# A nanobody against peptidylprolyl isomerase

Our target is a peptidylprolyl isomerase: MGVTKETITPGNGTNYPKPGDTVTMHYTGTLENGKKFDSSRDRNEYFVTKIGVGKVIKGWDEGVPQMSLGERAKLTITPDYGYGAAGVGNGLIPGNATLIFDVELIKIN

Our starting nanobody, with both chains numbered sequentially rather than by an antibody scheme: DVQLQESGGGSVQAGGSLTLSCTASGLISRIFLMGWYRQAPGKERELIATITRSGRAFYKDSVQGRFIITRDNTGDNTKSTVTLQMNRLKPEDTAVYYCNTQERLSTFNTWGQGTRVTVSS

Folding the sequences together gives this model.
């Protein structure tokens, strides 16, 4: 329930984001059927946000602090930790969608 | 934060056309979707069109084929402008039209002040 993390490439195992930290990330977000809805990699732009403070969906706020610096991981996020019944963009992300993120933690602060 | 500036509303006869514009400024790299909602008197605000940064558009059925949303991110990264071309307007299109932005990986939205569109018989 919520978010599950599966490590693809280990990080340093010592530096983990804390609530309020600024993280620099790459991500690719897909639906369960494999359809991509967003990717920082397609933009050649890092995604920068505060973590653990409600600025991003709950699955990220709880999943990203489990990653150490340099880690690449798959986050599987249940709808209630994502966009819920409403979804996004009239079906770009459907209601009650499970979200799959391939994420990479590039920098903490 | 993101700031929105709307323009282009007004009155038109049925069958006519209007163009709405919305320019987002500030932290525009955080914007995932831009689009328009509308609200007629006594009705709920409804989503009518959205567009991604790459130009993928979605339309409510009632405006499909008549409304065209486009997004211009050219120039620098300080502004993003969306345009709603509204063709073959009908009296039921009369509403206040609100520009909206959805932030990436977030449930946060920014709303414009609203632009009145009136379509006369």
């Amino acid at each position: 329930m919520g978010v599950t993390k599966e490590t693809i490439t280990p990080g340093n195992g010592t530096n983990y984001p804390k609530p309020g930290d600024t993280v620099t990330m790459h991500y690719t977000g897909t639906l369960e059927n494999g359809k991509k809805f967003d990717s920082s990699r397609d933009r050649n732009e890092y995604f920068v946000t505060k973590i653990g403070v409600g600025k991003v969906i709950k699955g990220w706020d709880e999943g990203v602090p489990q990653m150490s610096l340099g880690e690449r991981a798959k986050l599987t996020i249940t709808p209630d930790y994502g966009y819920g019944a409403a979804g996004v963009g009239n079906g770009l992300i459907p209601g009650n969608a499970t979200l799959i993120f391939d994420v990479e933690l590039i920098k903490i602060n | 934060d993101v700031q929105l500036q709307e323009s282009g509303g007004g009155s038109v006869q049925a069958g006519g056309s209007l163009t709405l514009s919305c320019t987002a400024s500030g932290l525009i790299s955080r914007i995932f979707l831009m689009g328009w909602y509308r609200q007629a008197p006594g009705k709920e605000r409804e989503l009518i069109a959205t567009i991604t940064r790459s130009g993928r558009a979605f339309y409510k059925d009632s405006v499909q084929g008549r409304f065209i949303i486009t997004r211009d991110n050219t120039g620098d990264n300080t502004k993003s402008t969306v345009t709603l071309q509204m063709n073959r307007l009908k009296p039921e299109d009369t509403a206040v039209y609100y520009c909206n932005t959805q932030e990436r990986l977030s449930t946060f939205n920014t709303w414009g002040q609203g632009t009145r569109v009136t379509v006369s018989s």

Every structure here is computed, and every effect comes from comparing predicted interfaces, not from measurement.

## 1. Positions 105 and 107

We begin in the binder's CDR3 with Leu105→Lys and Thr107→Glu, and the modelled interaction gets much weaker. Leu105 sits in a target pocket lined by Tyr27, Phe47, Val56, Trp60 and Phe101, while Thr107 rests against the target's Tyr83. The variant cannot be placed reliably, plausibly because burying charge among these rings is costly.

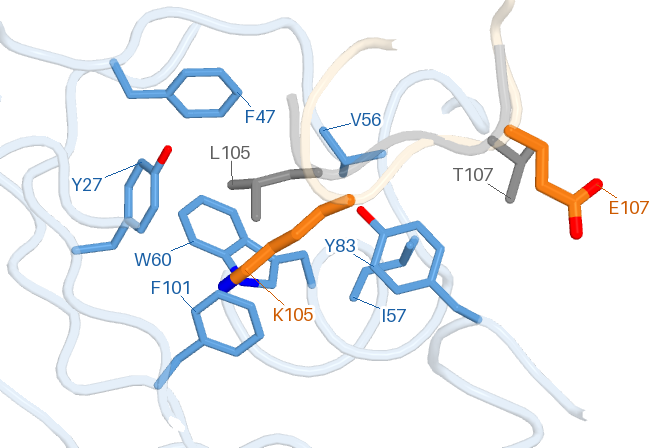
Leu105→Lys and Thr107→Glu overlaid on the earlier pose near target Trp60 and Tyr83, with old side chains gray, new ones orange and target residues blue. In every panel, a dashed line is a polar contact in that particular model; only those that persist from model to model count as bonds in the text.

## 2. Positions 58 and 102

Phe58→Leu in CDR2 with Gln102→Leu in CDR3 is predicted to bind better. Leu102 settles against the target's Val88, which glutamine only grazed, suggesting a better hydrophobic match. Leu58 touches the target's Gly89–Leu92 loop lightly, and binder Thr50 gains a hydrogen bond to Asn90 there. This pair becomes our working design.

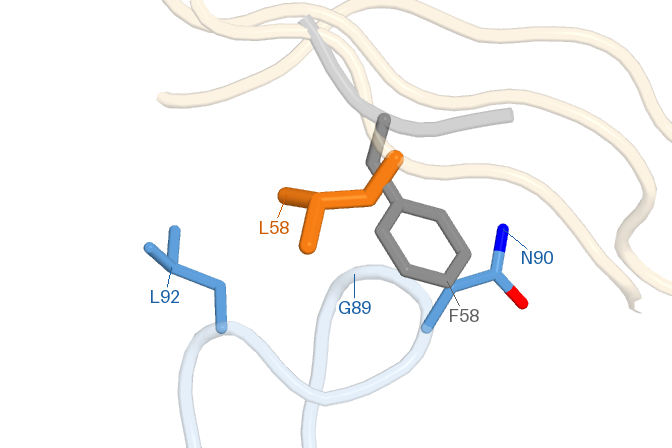
Phe58→Leu beside target Gly89, Asn90 and Leu92.

## 3. Positions 56 and 106

Arg56→Asn in CDR2 with Ser106→Asp in CDR3 is predicted to be very damaging. Arg56 lies near the target's like-charged Lys35, but also leans on its Leu92. Ser106 hydrogen-bonds through its backbone to target Tyr83. With no dependable model of the variant, we cannot tell which replacement hurts.

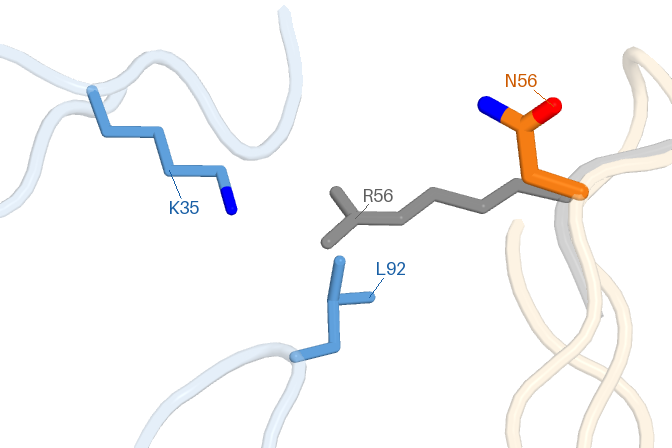
Arg56→Asn overlaid on the earlier pose near target Lys35 and Leu92.

## 4. Positions 32 and 105

With Phe32→Pro in CDR1 and Leu105→Gln, the nanobody is predicted to bind far worse. Phe32 covers the target's Asp38 and Leu92, and the variant finds no convincing arrangement. Proline may distort the loop, and glutamine, though uncharged, may be too polar for the pocket.

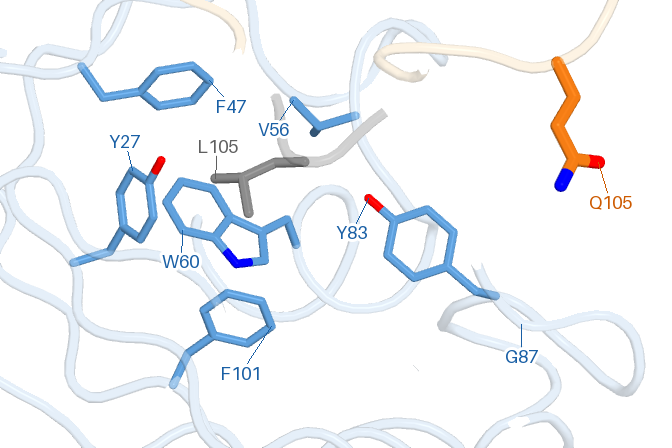
Leu105→Gln overlaid on the earlier pose among target Tyr27, Phe47, Trp60 and Phe101.

## 5. Positions 32 and 107

Now take Phe32→Leu and Thr107→Phe: the modelled interaction gets stronger. Leu32 keeps the contacts with target Asp38 and Leu92. Phe107 reaches the target's Ile57 as well as Tyr83, so extra hydrophobic coverage may explain the gain, even as binder Thr50 loses its hydrogen bond. We carry both forward.

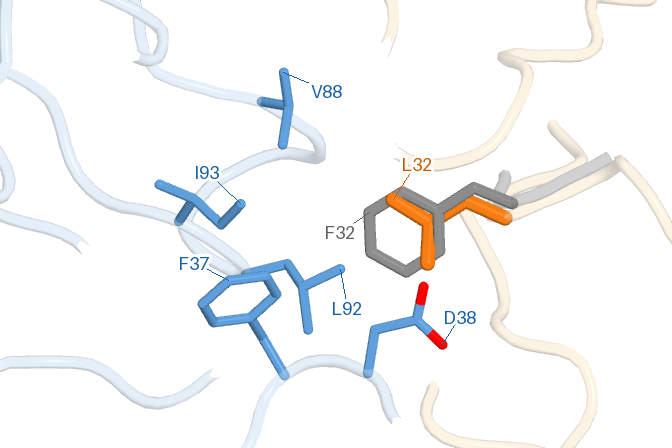
Phe32→Leu near target Phe37, Asp38 and Leu92.

## 6. Positions 53 and 58

Arg53→Trp and Leu58→Ser, both in CDR2, are predicted to destabilize the complex. Tryptophan removes a positive charge near the target's Arg43 but makes no lasting contact. Leu58 by now nestles against target Gly89, Asn90 and Leu92, a loop that serine merely brushes, so lost packing is a likely cost.

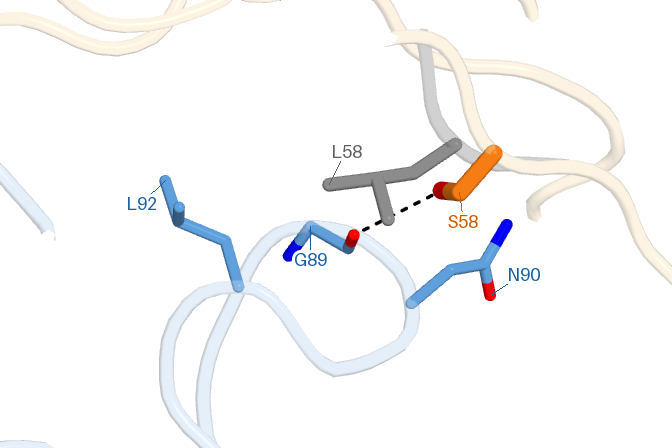
Leu58→Ser beside target Gly89, Asn90 and Leu92.

## 7. Positions 32 and 105

Leu32→Gly with Leu105→Val is predicted to destabilize the complex severely. Its geometry becomes uncertain. Glycine has no side chain to offer target Asp38 and Leu92, and valine, although hydrophobic, may be too short to fill the pocket.

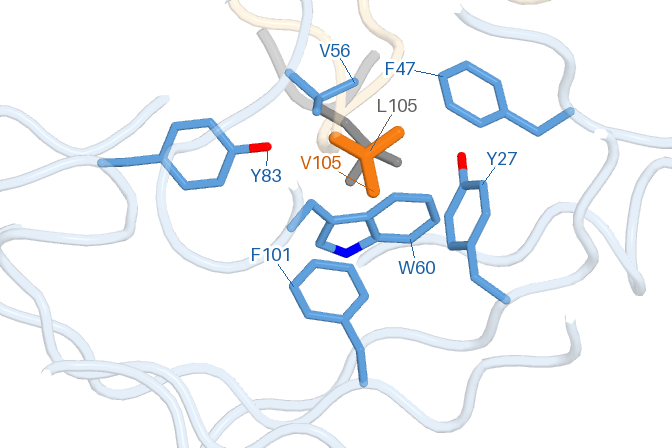
Leu105→Val among target Tyr27, Phe47, Trp60 and Phe101.

## 8. Positions 32 and 109

Leu32→Phe with Asn109→His in CDR3 is predicted to be advantageous. The restored ring touches the target's Phe37 alongside Asp38 and Leu92, and binder Thr50 and framework Leu47 gain hydrogen bonds to target Asn90. Neither residue at 109 holds a contact, so its contribution is unclear. This is our new working design.

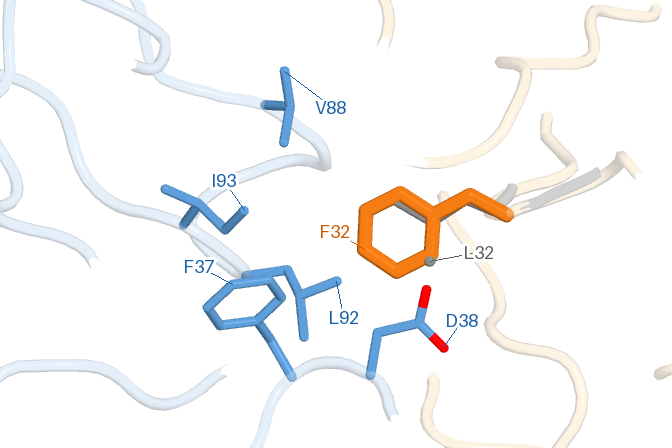
Leu32→Phe near target Phe37, Asp38 and Leu92.

## 9. Positions 106 and 107

For Ser106→Lys and Phe107→Leu, the modelled interaction gets much weaker. Lys106 keeps the backbone hydrogen bond to target Tyr83 but lies against the target's Lys55, where the charges probably repel. Leu107 retains Tyr83 and loses Ile57.

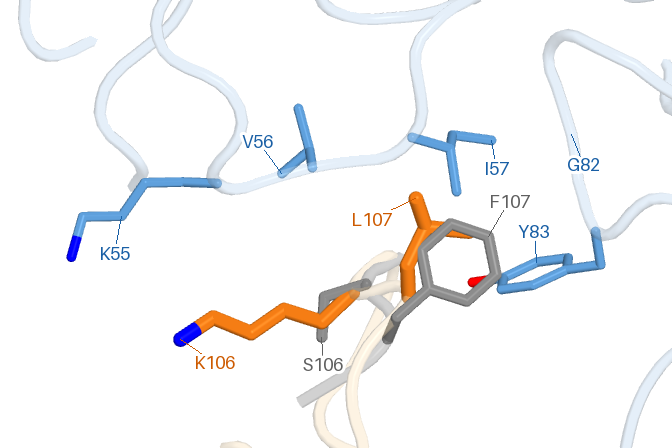
Ser106→Lys and Phe107→Leu near target Lys55, Ile57 and Tyr83.

## 10. Positions 32 and 108

Phe32→Gly with Phe108→Tyr in CDR3 is predicted to bind far worse. Unlike phenylalanine, Tyr108 engages the target, touching Lys55 and hydrogen-bonding to the Gly54 backbone. But Gly32 gives up its contacts, binder Arg104 loses its salt bridge to target Asp38, and backbone hydrogen bonds to target Asn90 disappear. Those losses apparently dominate.

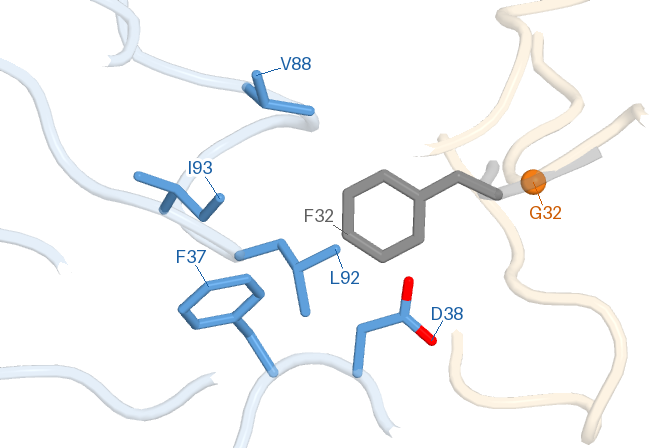
Phe32→Gly near target Phe37, Asp38 and Leu92.

## 11. Positions 58 and 108

Leu58→His and Phe108→Gln are predicted to do substantial damage. Histidine still meets target Asn90 and Leu92, and position 108 stays off the target, so direct contacts explain little. The clue may lie nearby, where binder Leu47 and Thr50 lose their hydrogen bonds to Asn90.

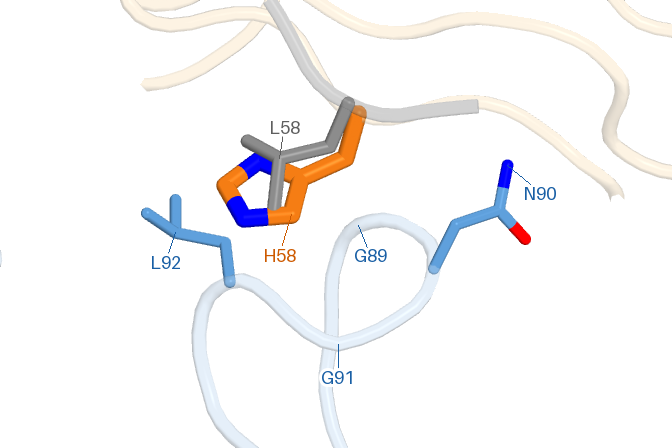
Leu58→His beside target Asn90 and Leu92.

## 12. Positions 58 and 104

Combine Leu58→Ser with Arg104→Tyr in CDR3, and the modelled interaction weakens sharply. Tyrosine lies against target Asp38, Arg43 and Phe47 but cannot make arginine's salt bridge to Asp38. Serine loses target Leu92 and only skims Asn90. Either loss could matter.

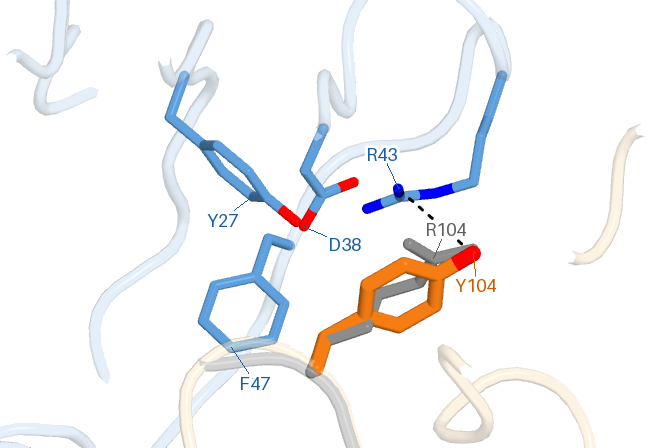
Arg104→Tyr among target Asp38, Arg43 and Phe47.

## 13. Positions 32 and 104

Phe32→Tyr with Arg104→Ser is predicted to bind much worse. Both original side chains meet the target's Asp38, and the variant has no trustworthy placement. Serine cannot supply the salt bridge, so we cannot single out tyrosine's added hydroxyl.

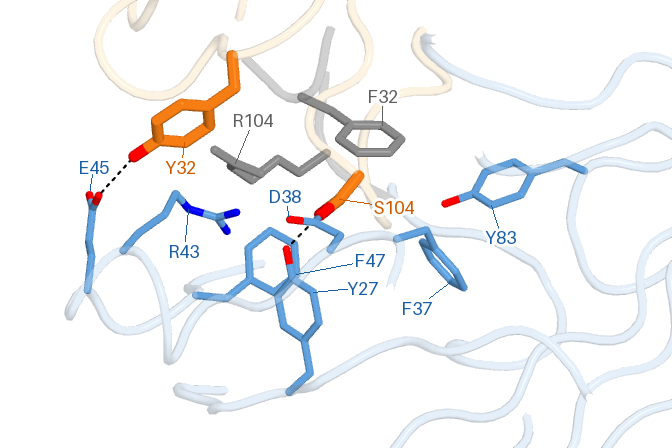
Arg104→Ser and Phe32→Tyr near target Phe37, Asp38 and Arg43.

## 14. Positions 53 and 105

Arg53→Leu with Leu105→Phe is predicted to be strongly destabilizing. Phe105 occupies the pocket, adding target Phe37 and Asp38 while losing Val56. Leu53 still touches target Arg43 but forfeits the salt bridge that Arg53 makes with target Glu45 in the working design. That loss, or crowding by the ring, may be responsible.

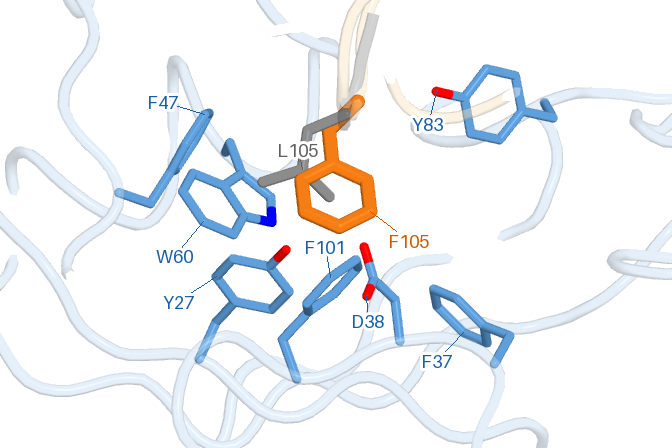
Leu105→Phe among target Tyr27, Phe37, Phe47 and Trp60.

## 15. Positions 105 and 108

With Leu105→Glu and Phe108→Leu, the modelled interaction gets far weaker. The variant's position is unresolved. Since Phe108 has no regular target partner, the likelier cause is a carboxylate in the hydrophobic pocket.

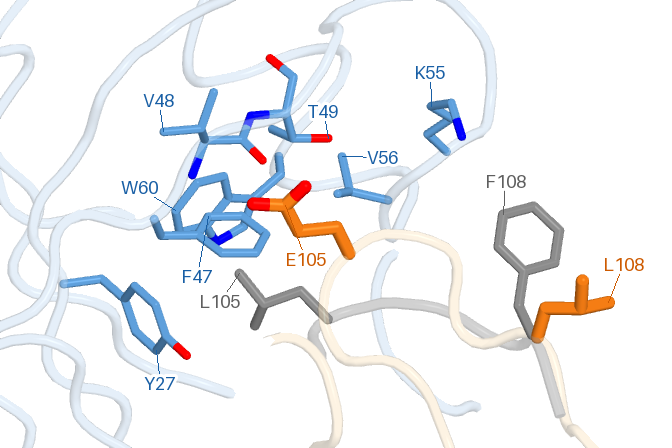
Leu105→Glu and Phe108→Leu overlaid on the earlier pose near target Phe47, Lys55 and Trp60.

## 16. Positions 105 and 107

Leu105→Asp with Phe107→Trp is predicted to be highly damaging. Again, no reliable complex emerges. Aspartate is short and charged, presumably a poor match for the pocket, which leaves open whether tryptophan could fit against target Ile57 and Tyr83.

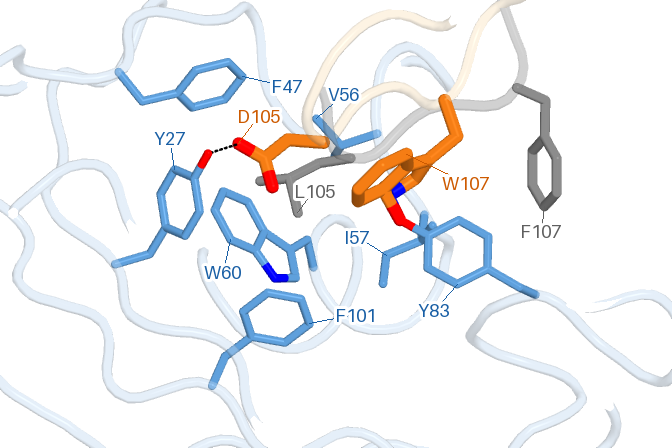
Leu105→Asp and Phe107→Trp near target Ile57, Trp60 and Tyr83.

## 17. Positions 32 and 59

Phe32→Thr with Tyr59→Phe in CDR2 is predicted to bind far worse. The model cannot settle on a placement. Tyr59 only grazes target Asn90, so the likelier problem is that threonine is too small to cover target Phe37, Asp38 and Leu92.

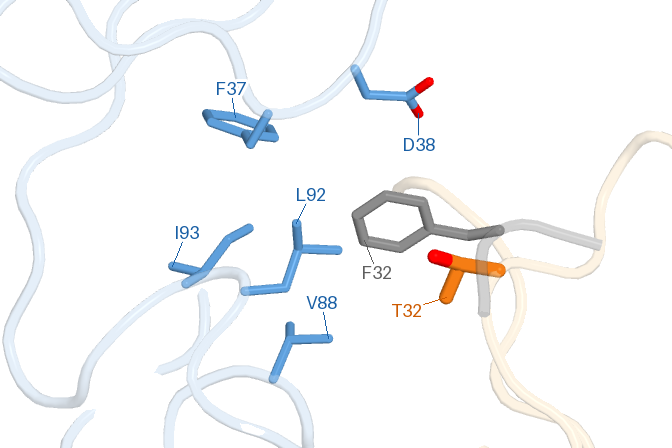
Phe32→Thr near target Phe37, Asp38 and Leu92.

## What this target wants

Our best design is variant 8, carrying Phe58→Leu, Gln102→Leu, Thr107→Phe and Asn109→His. It is predicted to bind far better than the start, with a confidently modelled interface.

Here is its sequence: DVQLQESGGGSVQAGGSLTLSCTASGLISRIFLMGWYRQAPGKERELIATITRSGRALYKDSVQGRFIITRDNTGDNTKSTVTLQMNRLKPEDTAVYYCNTLERLSFFHTWGQGTRVTVSS

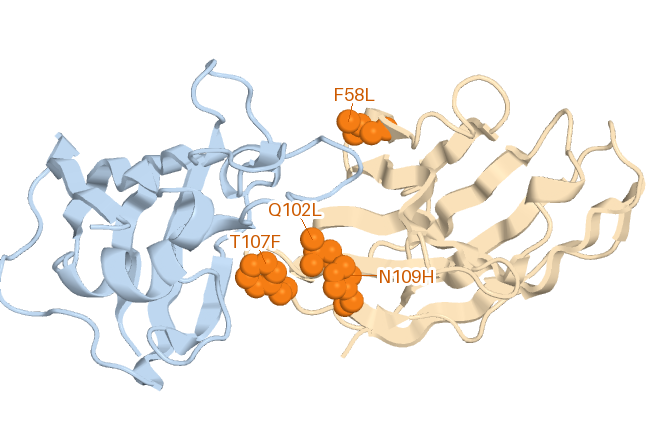
The final complex, with the target pale blue, the binder pale orange and side chains that differ from the start as orange spheres.

Because replacements came in pairs, what we take away about each position is an inference. The predictions favor leucine at binder position 105, filling the target's aromatic pocket while its backbone hydrogen-bonds to Ile57. Every variant with a charged, polar, smaller or larger residue there fares much worse.

Around that anchor, they favor hydrophobic coverage: Phe107 against the target's Ile57 and Tyr83, Leu102 against its Val88, and Leu58 against its Asn90 and Leu92. Position 32 suits phenylalanine, with leucine apparently tolerated. Binder Leu47 and Thr50 add hydrogen bonds to target Asn90.

The predictions also favor keeping binder Arg104 and Arg53, paired with target Asp38 and Glu45, despite the nearby target Arg43. They argue against small residues at 32 or 58, against histidine at 58, and against replacing Ser106 with a charged residue, particularly a lysine beside the target's Lys55.